# Reshaping an antibody against an early nodulin-like protein

The target is an early nodulin-like protein from fabids: MLLMMIMTAMIWNMAKAEEHFVGGGRQGWNPSNNLTKWSLNEHFHVNDWLFFGYDKLYFNVLEVNKTSYENCIDTGFIKNITRGGGRDVFLLTEAKTYYFISGGGFCQRGVKVAIDVNEHVAPAPQPTPHKGSNASNI

The starting binder is an antibody Fv: VH: EVQLVQSGAEVKKPGASVKVSCKASGYSITDHAMHWVRQAPGQGLEWIGYIMIQYGIITYRRKFQGRVTMTADTSTSTVYMELSSLRSEDTAVYYCARVRSDEPGFAYWGQGTLVTVSS VL: DVQVTQSPSSLSASVGDRVTITCRSSQSLRHSEDTHLLSWYLHKPGKAPQLLIYEASNRASGVPDRFSGSGSGTDFTLTISSLQPEDFATYYCQQSLLGTFTFGQGTKVEIK

Predicted complex (target, then binder):
């Protein structure tokens, strides 16, 4: 019982939130990266972080709805993620699809991404375990 | 240290083309956009556009669209700006300029290239 | 098509004077909550332009503290607190919002 609870807690700690570098690198938010392909090859969970790295004179980061993502509308955004340093972070708090664009015409040039977030496997308060295994209750 | 050294003065006739070079040293031209700015006699500074080699982006101010071409040769660390169908109002000093990353504004400038368009 | 307009177009001043130049943008230059993409330059004939102020209010390296920038949104100001002989020049504001770049028409500061 106690040993399994300790193992479950250790497995949960090792499976903690990930940081995802958008576009696959520290300067990945740009039109030369296939951001859609990058996103489809990543696995996002609730409480993961996105990291947007970019040249701040040219790009920004806006959270938008699906319609604005599809049509590159930058005037009705949900949230301006941009902090002015060209290095922005975003916490994924919900299991849904998030949409991000760069304004000023760069969305039309491919600087946009859809992020499909799955449920975080909750830490099991639970006794089961094993390496690489399932959330146990728990 | 960052240095931008431009090609020498040019005299052209109306309707001709001019190609100005800007040789960069102290950094890789693939890492930073190169901008072009001009000043005609008695006029203010006028932004022409930029080339950003890393991302394959070239942007021209609308006024120059169709007459300006920017290219680069990474093997010689040189950026070029070509202006075609020259008119007398294109007589100006042409500058290449680069942003300093930690102080984002045009902190690095070439020495300027005088282009004179006269009959 | 972001336009920036300076005022005045020219002025005459004496050494020691306080000089104020304004720049007005056709749209907001706000990049983030605290960042505005406006720069100020000094330009003398026969020399390349010199960056004075970046992001509306930050002095570039090596620029004397008599130069200061302020403003937000669409309205920006360059102030020279005590004009020096080397400050007689033409001054330009410049917006750099999201990969577009536009200079103001310039303000010539001449000796009285």
């Amino acid at each position: 019982m106690l040993l399994m609870m300790i193992m479950t807690a250790m497995i949960w700690n090792m499976a903690k939130a990930e940081e995802h570098f958008v576009g696959g690198g520290r300067q990945g938010w740009n039109p030369s990266n296939n951001l859609t392909k990058w996103s489809l090859n990543e696995h996002f969970h609730v409480n993961d972080w996105l990291f947007f790295g970019y040249d701040k004179l040219y790009f920004n980061v806006l959270e938008v709805n699906k319609t604005s993502y599809e049509n590159c509308i930058d005037t009705g955004f949900i949230k301006n993620i941009t902090r002015g340093g060209g290095r922005d972070v975003f916490l994924l708090t919900e299991a849904k699809t998030y949409y991000f664009i760069s304004g000023g015409g760069f969305c039309q040039r491919g600087v946009k991404v859809a992020i499909d977030v799955n449920e975080h496997v909750a830490p099991a308060p639970q006794p089961t375990p094993h390496k690489g295994s399932n959330a146990s209750n728990i | 240290e960052v240095q931008l050294v431009q090609s020498g003065a040019e005299v052209k006739k109306p309707g001709a083309s001019v190609k100005v070079s800007c040789k960069a040293s102290g950094y890789s031209i693939t890492d930073h956009a190169m901008h072009w700015v001009r000043q005609a006699p008695g006029q203010g500074l006028e932004w022409i556009g930029y080339i950003m080699i890393q991302y394959g982006i070239i942007t021209y101010r609308r006024k120059f669209q169709g007459r300006v071409t920017m290219t680069a040769d990474t093997s010689t660390s040189t950026v070029y700006m070509e202006l075609s169908s020259l008119r007398s109002e294109d007589t100006a000093v042409y500058y290449c300029a680069r942003v300093r990353s930690d102080e984002p504004g045009f902190a690095y400038w070439g020495q300027g290239t005088l282009v004179t368009v006269s009959s | 098509d972001v336009q920036v307009t300076q005022s005045p177009s020219s002025l005459s001043a004496s050494v020691g004077d306080r000089v104020t130049i304004t720049c007005r943008s056709s749209q907001s230059l706000r990049h983030s909550e605290d960042t505005h993409l406006l720069s100020w330059y000094l330009h003398k004939p026969g020399k390349a332009p010199q960056l004075l102020i970046y992001e509306a209010s930050n002095r570039a390296s090596g620029v004397p503290d008599r130069f200061s920038g302020s403003g937000s949104g669409t309205d920006f100001t360059l102030t020279i607190s005590s004009l020096q002989p080397e400050d007689f020049a033409t001054y330009y504001c410049q917006q750099s919002l999201l990969g577009t770049f536009t200079f103001g028409q310039g303000t010539k500061v001449e000796i009285k």

The target site is mostly loops, including N30 to S32, K56 to N60, T82 to G84 and G103 to G104, with F106 and R109 on helical structure. At the start, target Y58 is surrounded by heavy-chain H35, Y50 and M52 and light-chain F101. Numbering runs sequentially along each chain, without an antibody scheme.

Every structure and ranking here is a computer prediction of binding, and none has been measured.

## 1. What does heavy-chain I57V with light-chain G99S do?

The mutant ranks about the same, so the starting design remains the current lead. In CDR-H2, the shorter valine trades target P31 for F106 and still meets R109. In CDR-L3, serine hydrogen-bonds to the backbone of target Y58, where glycine bonded to that of L57. Light-chain H31 loses its hydrogen bonds, while heavy-chain A33 reaches target Y58. The gains and losses may simply cancel.

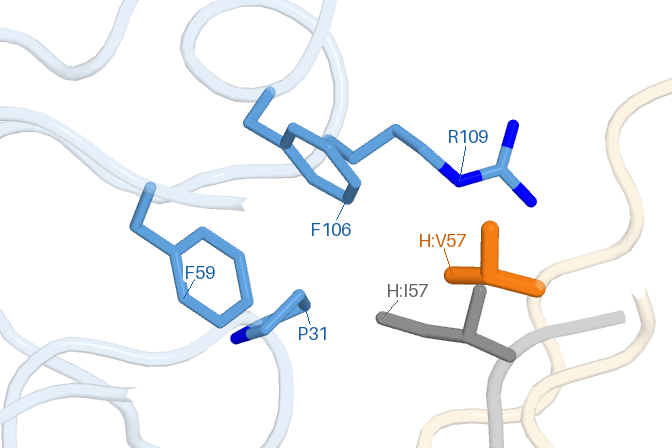
Heavy-chain I57V, with the old side chain gray, the new one orange and target P31, F59, F106 and R109 blue. Each close-up shows one of several predicted models, with close polar atoms joined by dashes; the text follows the consensus of the predictions, so the two can differ.

## 2. How does heavy-chain H35I with light-chain E55Y fare?

It ranks worse and is dropped. Isoleucine in CDR-H1 gives up the histidine's hydrogen bond and packing with target Y58. In CDR-L2, the salt bridge to target K56 disappears, and the neutral tyrosine only grazes G84. Each substitution removes a polar pairing, so either could be responsible.

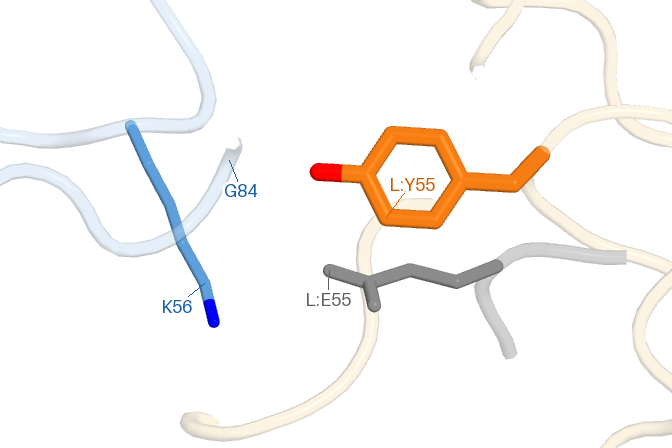
Light-chain E55Y beside target K56 and G84.

## 3. What comes of light-chain H31D/T35V?

This pair ranks better and becomes the current lead. In CDR-L1, aspartate leaves the histidine's backbone partners, target K56 and F59, and hydrogen-bonds to N80. Valine settles against target G84, which threonine only brushed. Nearby, light-chain S32 bonds to the backbone of target T82, and light-chain E33 forms a salt bridge with target R83. A closer fit along this target loop may explain the gain, though neither substitution is tested alone.

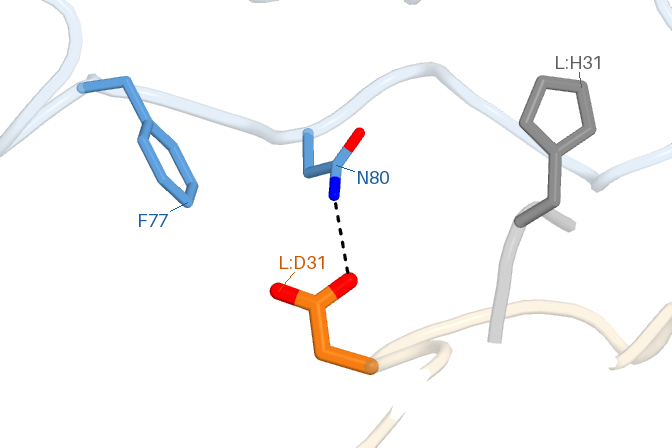
Light-chain H31D near target F77 and N80, with the old binder laid onto the new pose.

## 4. Where does light-chain R30T/L37K rank?

It ranks worse than the current lead. In CDR-L1, L37 rests against target K56 and L57, whereas lysine keeps only a faint contact with K56. Threonine loses the arginine's light touch on target G84, and light-chain V35 also leaves that glycine. Replacing a hydrophobic contact with a positive charge beside a target lysine is a plausible cause.

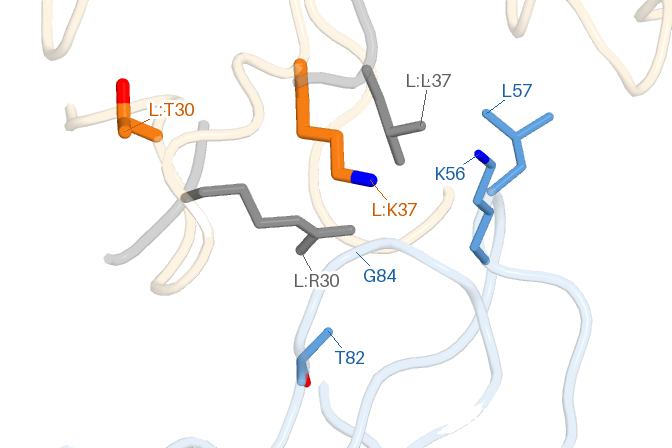
Light-chain R30T/L37K with target K56, L57, T82 and G84.

## 5. What happens with heavy-chain Q54R/Y55F?

The mutant ranks worse and is set aside. In CDR-H2, Y55 spans target N30, P31, S32 and F59, but phenylalanine keeps only N30 and S32. Arginine loses the glutamine's marginal contact with target S32. The tyrosine hydroxyl may help seat the ring, although the new neighbouring charge could also disturb it.

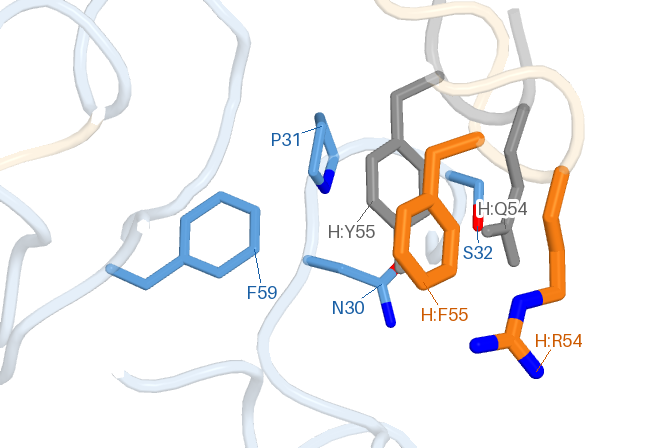
Heavy-chain Q54R/Y55F with target N30, P31, S32 and F59.

## 6. What about heavy-chain G56N with light-chain L98V?

The current lead stays, as this mutant ranks worse. Asparagine in CDR-H2 loses the hydrogen bond from the glycine backbone to target R109, perhaps because that bond needs a conformation glycine adopts easily. In CDR-L3, the shorter valine still meets target N60 but no longer reaches G104.

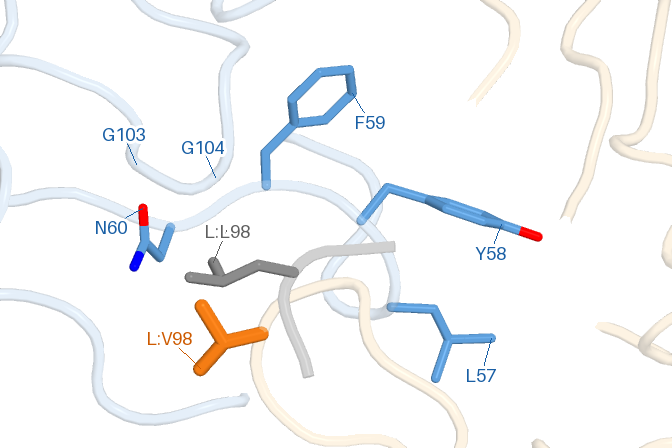
Light-chain L98V with target L57 to N60, G103 and G104.

## 7. How does heavy-chain Q54K/I58E with light-chain D31Y compare?

It ranks better, and all three substitutions carry forward. Light-chain Y31 restores the hydrogen bonds to the backbone of target K56 and F59, while lying against K56, N60, T82 and G84. In CDR-H2, K54 and E58 only skim target S32 and R109 respectively, but heavy-chain T59 gains a hydrogen bond to R109.

The bonds to target N80 and T82 and the salt bridge to R83 are lost. A large polar ring bridging neighbouring target loops may outweigh them, possibly with help from the heavy-chain changes.

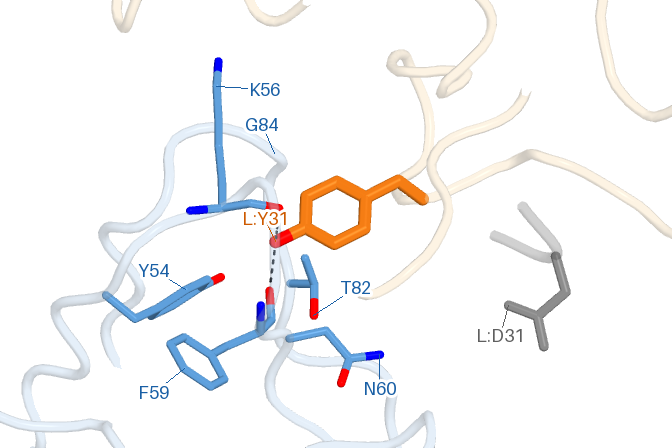
Light-chain D31Y with target K56, F59, N60, T82 and G84, the old binder laid onto the new pose.

## 8. What does light-chain Y31H/H36N change?

The design ranks worse, so tyrosine stays. Histidine keeps the hydrogen bonds to the backbone of target K56 and F59 but loses contact with N60 and G84. Light-chain position 36 has no stable target contact in either form. This suggests that the larger ring matters beyond hydrogen bonding, though H36N could act indirectly.

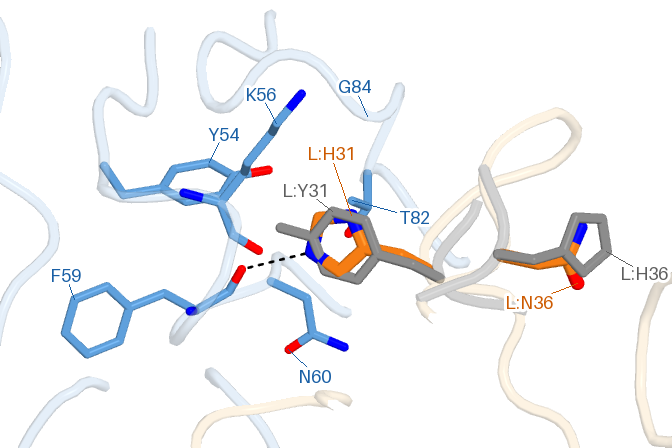
Light-chain Y31H/H36N with target K56, F59, N60, T82 and G84.

## 9. What follows from heavy-chain V99L/R100Y?

The mutant ranks better and takes over as the current lead. In CDR-H3, leucine keeps the valine's contact with target L57, and tyrosine now brushes the same residue. Heavy-chain D102 gains a backbone hydrogen bond to target K56, as light-chain E55 loses its salt bridge there. Fuller hydrophobic cover of target L57 may help, but these modest contact changes do not settle the cause.

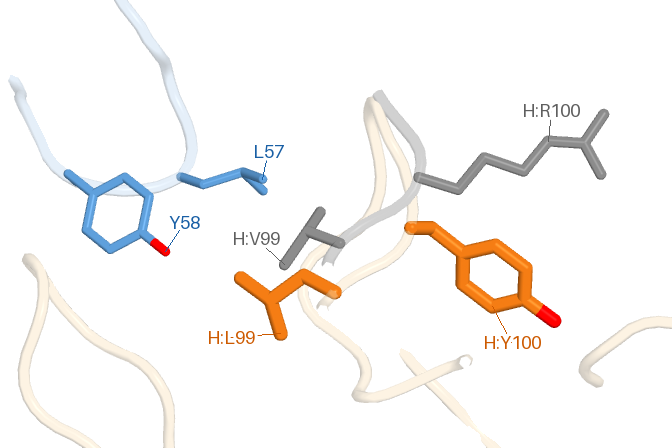
Heavy-chain V99L/R100Y beside target L57 and Y58.

## 10. How does heavy-chain Y55L with light-chain Y31L do?

It ranks far worse. Heavy-chain L55 keeps target N30 and F59 and adds a backbone hydrogen bond to S32, but leaves P31. Light-chain L31 touches target T82 and bonds through its backbone to N80, giving up K56, F59, N60 and G84. Leucine has neither a broad ring nor a hydroxyl, which probably makes it a poor stand-in at one or both positions.

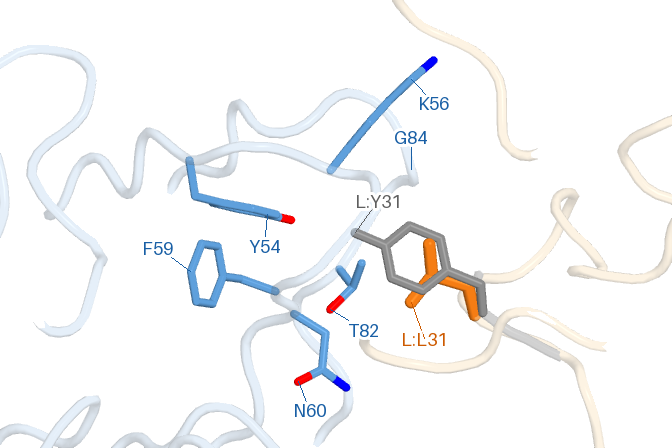
Light-chain Y31L with target K56, F59, N60, T82 and G84.

## 11. What is the effect of heavy-chain Y55G/D102S?

This mutant ranks far worse, and its placement on the target cannot be predicted reliably. Glycine removes the ring that covered target N30 to S32 and F59, and may loosen CDR-H2. Serine replaces the residue whose backbone bonded to target K56. Losing the ring seems the larger disruption, but no dependable new contacts confirm this.

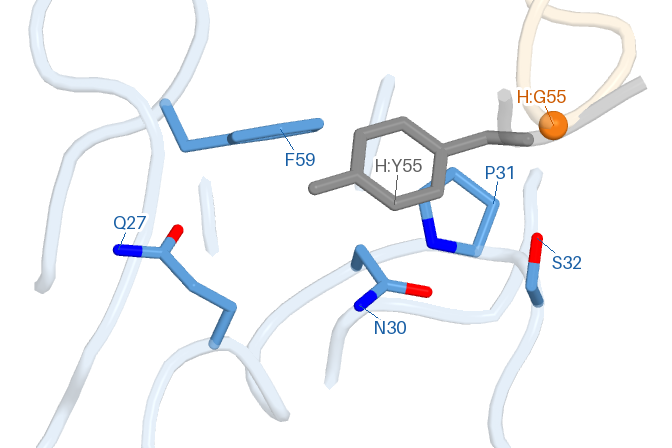
Heavy-chain Y55G with target Q27, N30, P31, S32 and F59.

## 12. Where does heavy-chain I57L/S101N with light-chain L98Y land?

It ranks worse and is not kept. Heavy-chain L57 retains target P31 and F106 and adds R109, while heavy-chain N101 grazes target L57 as serine did. Light-chain Y98 holds target N60 but loses G103 and G104, and heavy-chain Y55 slips off target S32. A rigid ring may fit the target's glycine loop less well than leucine does.

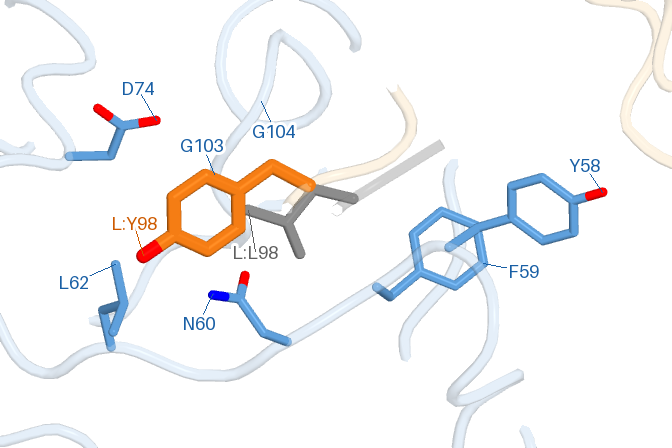
Light-chain L98Y with target Y58, F59, N60, G103 and G104.

## 13. What does heavy-chain T59E with light-chain S32Q/F101Y bring?

The result ranks far worse, with no trustworthy model of the complex. In the current lead, heavy-chain T59 hydrogen-bonds to target R109, light-chain S32 sits against target T82 and R83, and light-chain F101 flanks target Y58. Every replacement is larger, so crowding is possible, but it cannot be traced to one position.

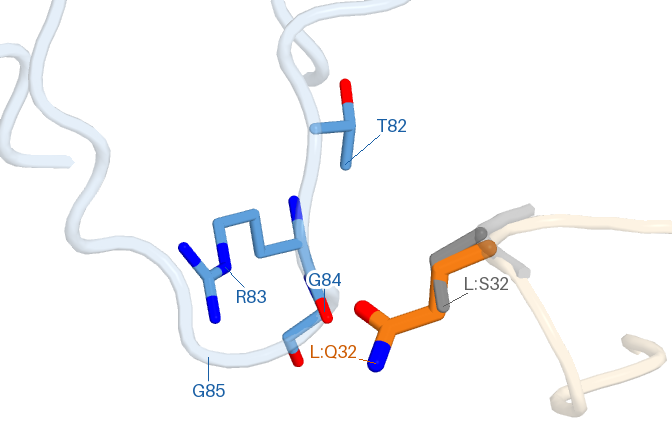
Light-chain S32Q near target T82 to G85, with the mutant laid onto the earlier design's pose.

## 14. How does heavy-chain E58D with light-chain S96T/G99E turn out?

It ranks far worse than the current lead. Light-chain E99 gains a salt bridge to target R109, a backbone hydrogen bond with G104 and contact with F106. The backbone of heavy-chain D58 also bonds to target R109.

However, light-chain T96 and L98 lose target L57 and N60 respectively, and heavy-chain Y55 and I57 lose target S32 and F106. Making room for glutamate may cost more in existing packing than the new polar bonds repay.

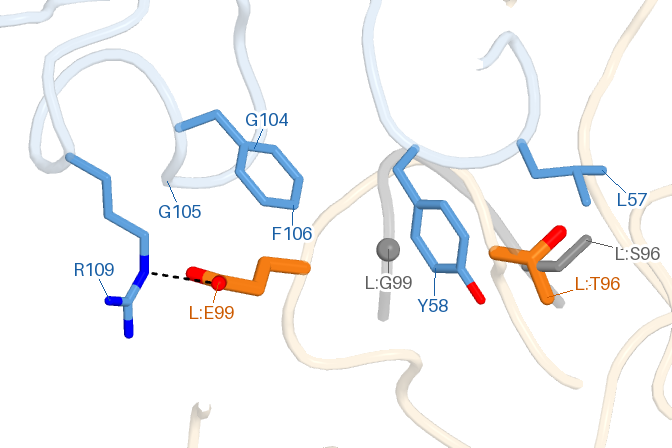
Light-chain S96T/G99E with target L57, Y58, G104, F106 and R109.

## 15. What results from heavy-chain M52P with light-chain L98H?

The pair ranks far worse and leaves the binding arrangement uncertain. Proline removes the methionine beside target Y58 and restricts the CDR-H2 backbone. Histidine puts a polar ring where leucine met target N60, G103 and G104. Either could unsettle the centre of the interface.

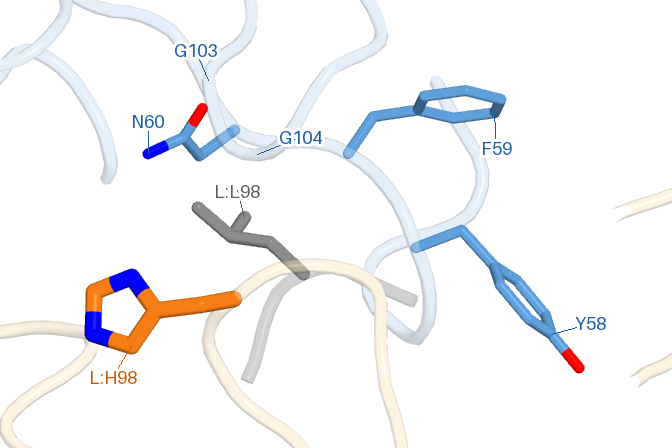
Light-chain L98H near target N60, G103 and G104, with the mutant laid onto the earlier design's pose.

## 16. How does heavy-chain Y55D with light-chain F101M rank?

It ranks far worse. Of the tyrosine's partners, the small, charged aspartate keeps only target N30, and methionine loses the phenylalanine's contact with target Y58. Heavy-chain A33 now meets target Y58 and light-chain G99 bonds to the backbone of target L57, but these apparently cannot replace the aromatic packing.

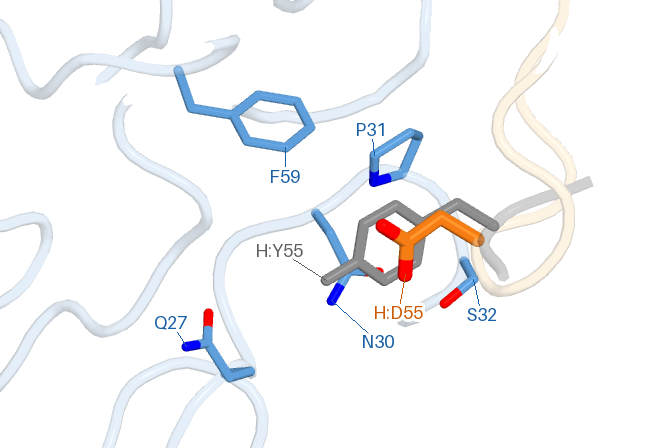
Heavy-chain Y55D with target Q27, N30, P31, S32 and F59.

## Which design comes out on top?

Mutant 9 is the best overall, ranking far better than the start with a confidently predicted interface. Relative to the start, it carries heavy-chain Q54K/I58E/V99L/R100Y and light-chain H31Y/T35V.

Its sequence is: VH: EVQLVQSGAEVKKPGASVKVSCKASGYSITDHAMHWVRQAPGQGLEWIGYIMIKYGIETYRRKFQGRVTMTADTSTSTVYMELSSLRSEDTAVYYCARLYSDEPGFAYWGQGTLVTVSS VL: DVQVTQSPSSLSASVGDRVTITCRSSQSLRYSEDVHLLSWYLHKPGKAPQLLIYEASNRASGVPDRFSGSGSGTDFTLTISSLQPEDFATYYCQQSLLGTFTFGQGTKVEIK

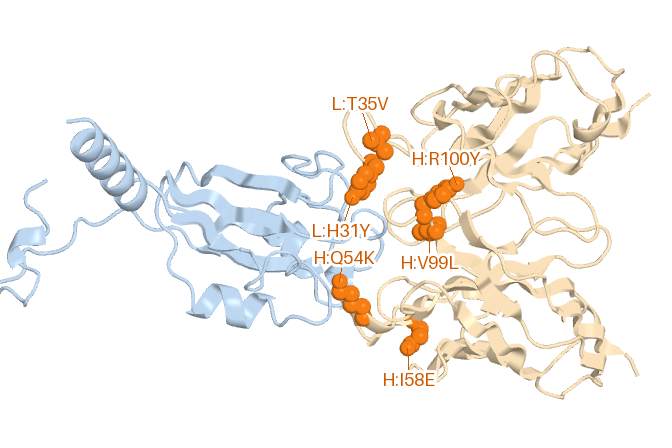
The final complex, with the target pale blue, the binder pale orange and side chains that differ from the start as orange spheres.

## What does this target want from a binder?

Since the substitutions come in groups, preferences at single positions are inferred. The predictions favor enclosing target Y58 with aromatic and hydrophobic side chains (heavy-chain Y50 and M52, light-chain F101) and a hydrogen-bonding heavy-chain H35. Beside them, nonpolar heavy-chain L99 and P104 cover target L57.

Around this core, they favor tyrosine at heavy-chain 55, spread over target N30 to S32 and F59, and at light-chain 31, where it combines hydrogen bonds with broad packing. Leucine at light-chain 98 suits target N60, G103 and G104. Hydrophobic heavy-chain I57 meets target P31 and F106, while small polar residues at heavy-chain 59 and light-chain 32 meet target R109 and R83 respectively.

The predictions disfavor mutants that replace those tyrosines, resize light-chain L98, disturb the pocket for target Y58 or put lysine beside target K56. An added salt bridge does not assure stronger predicted binding when the surrounding packing is lost.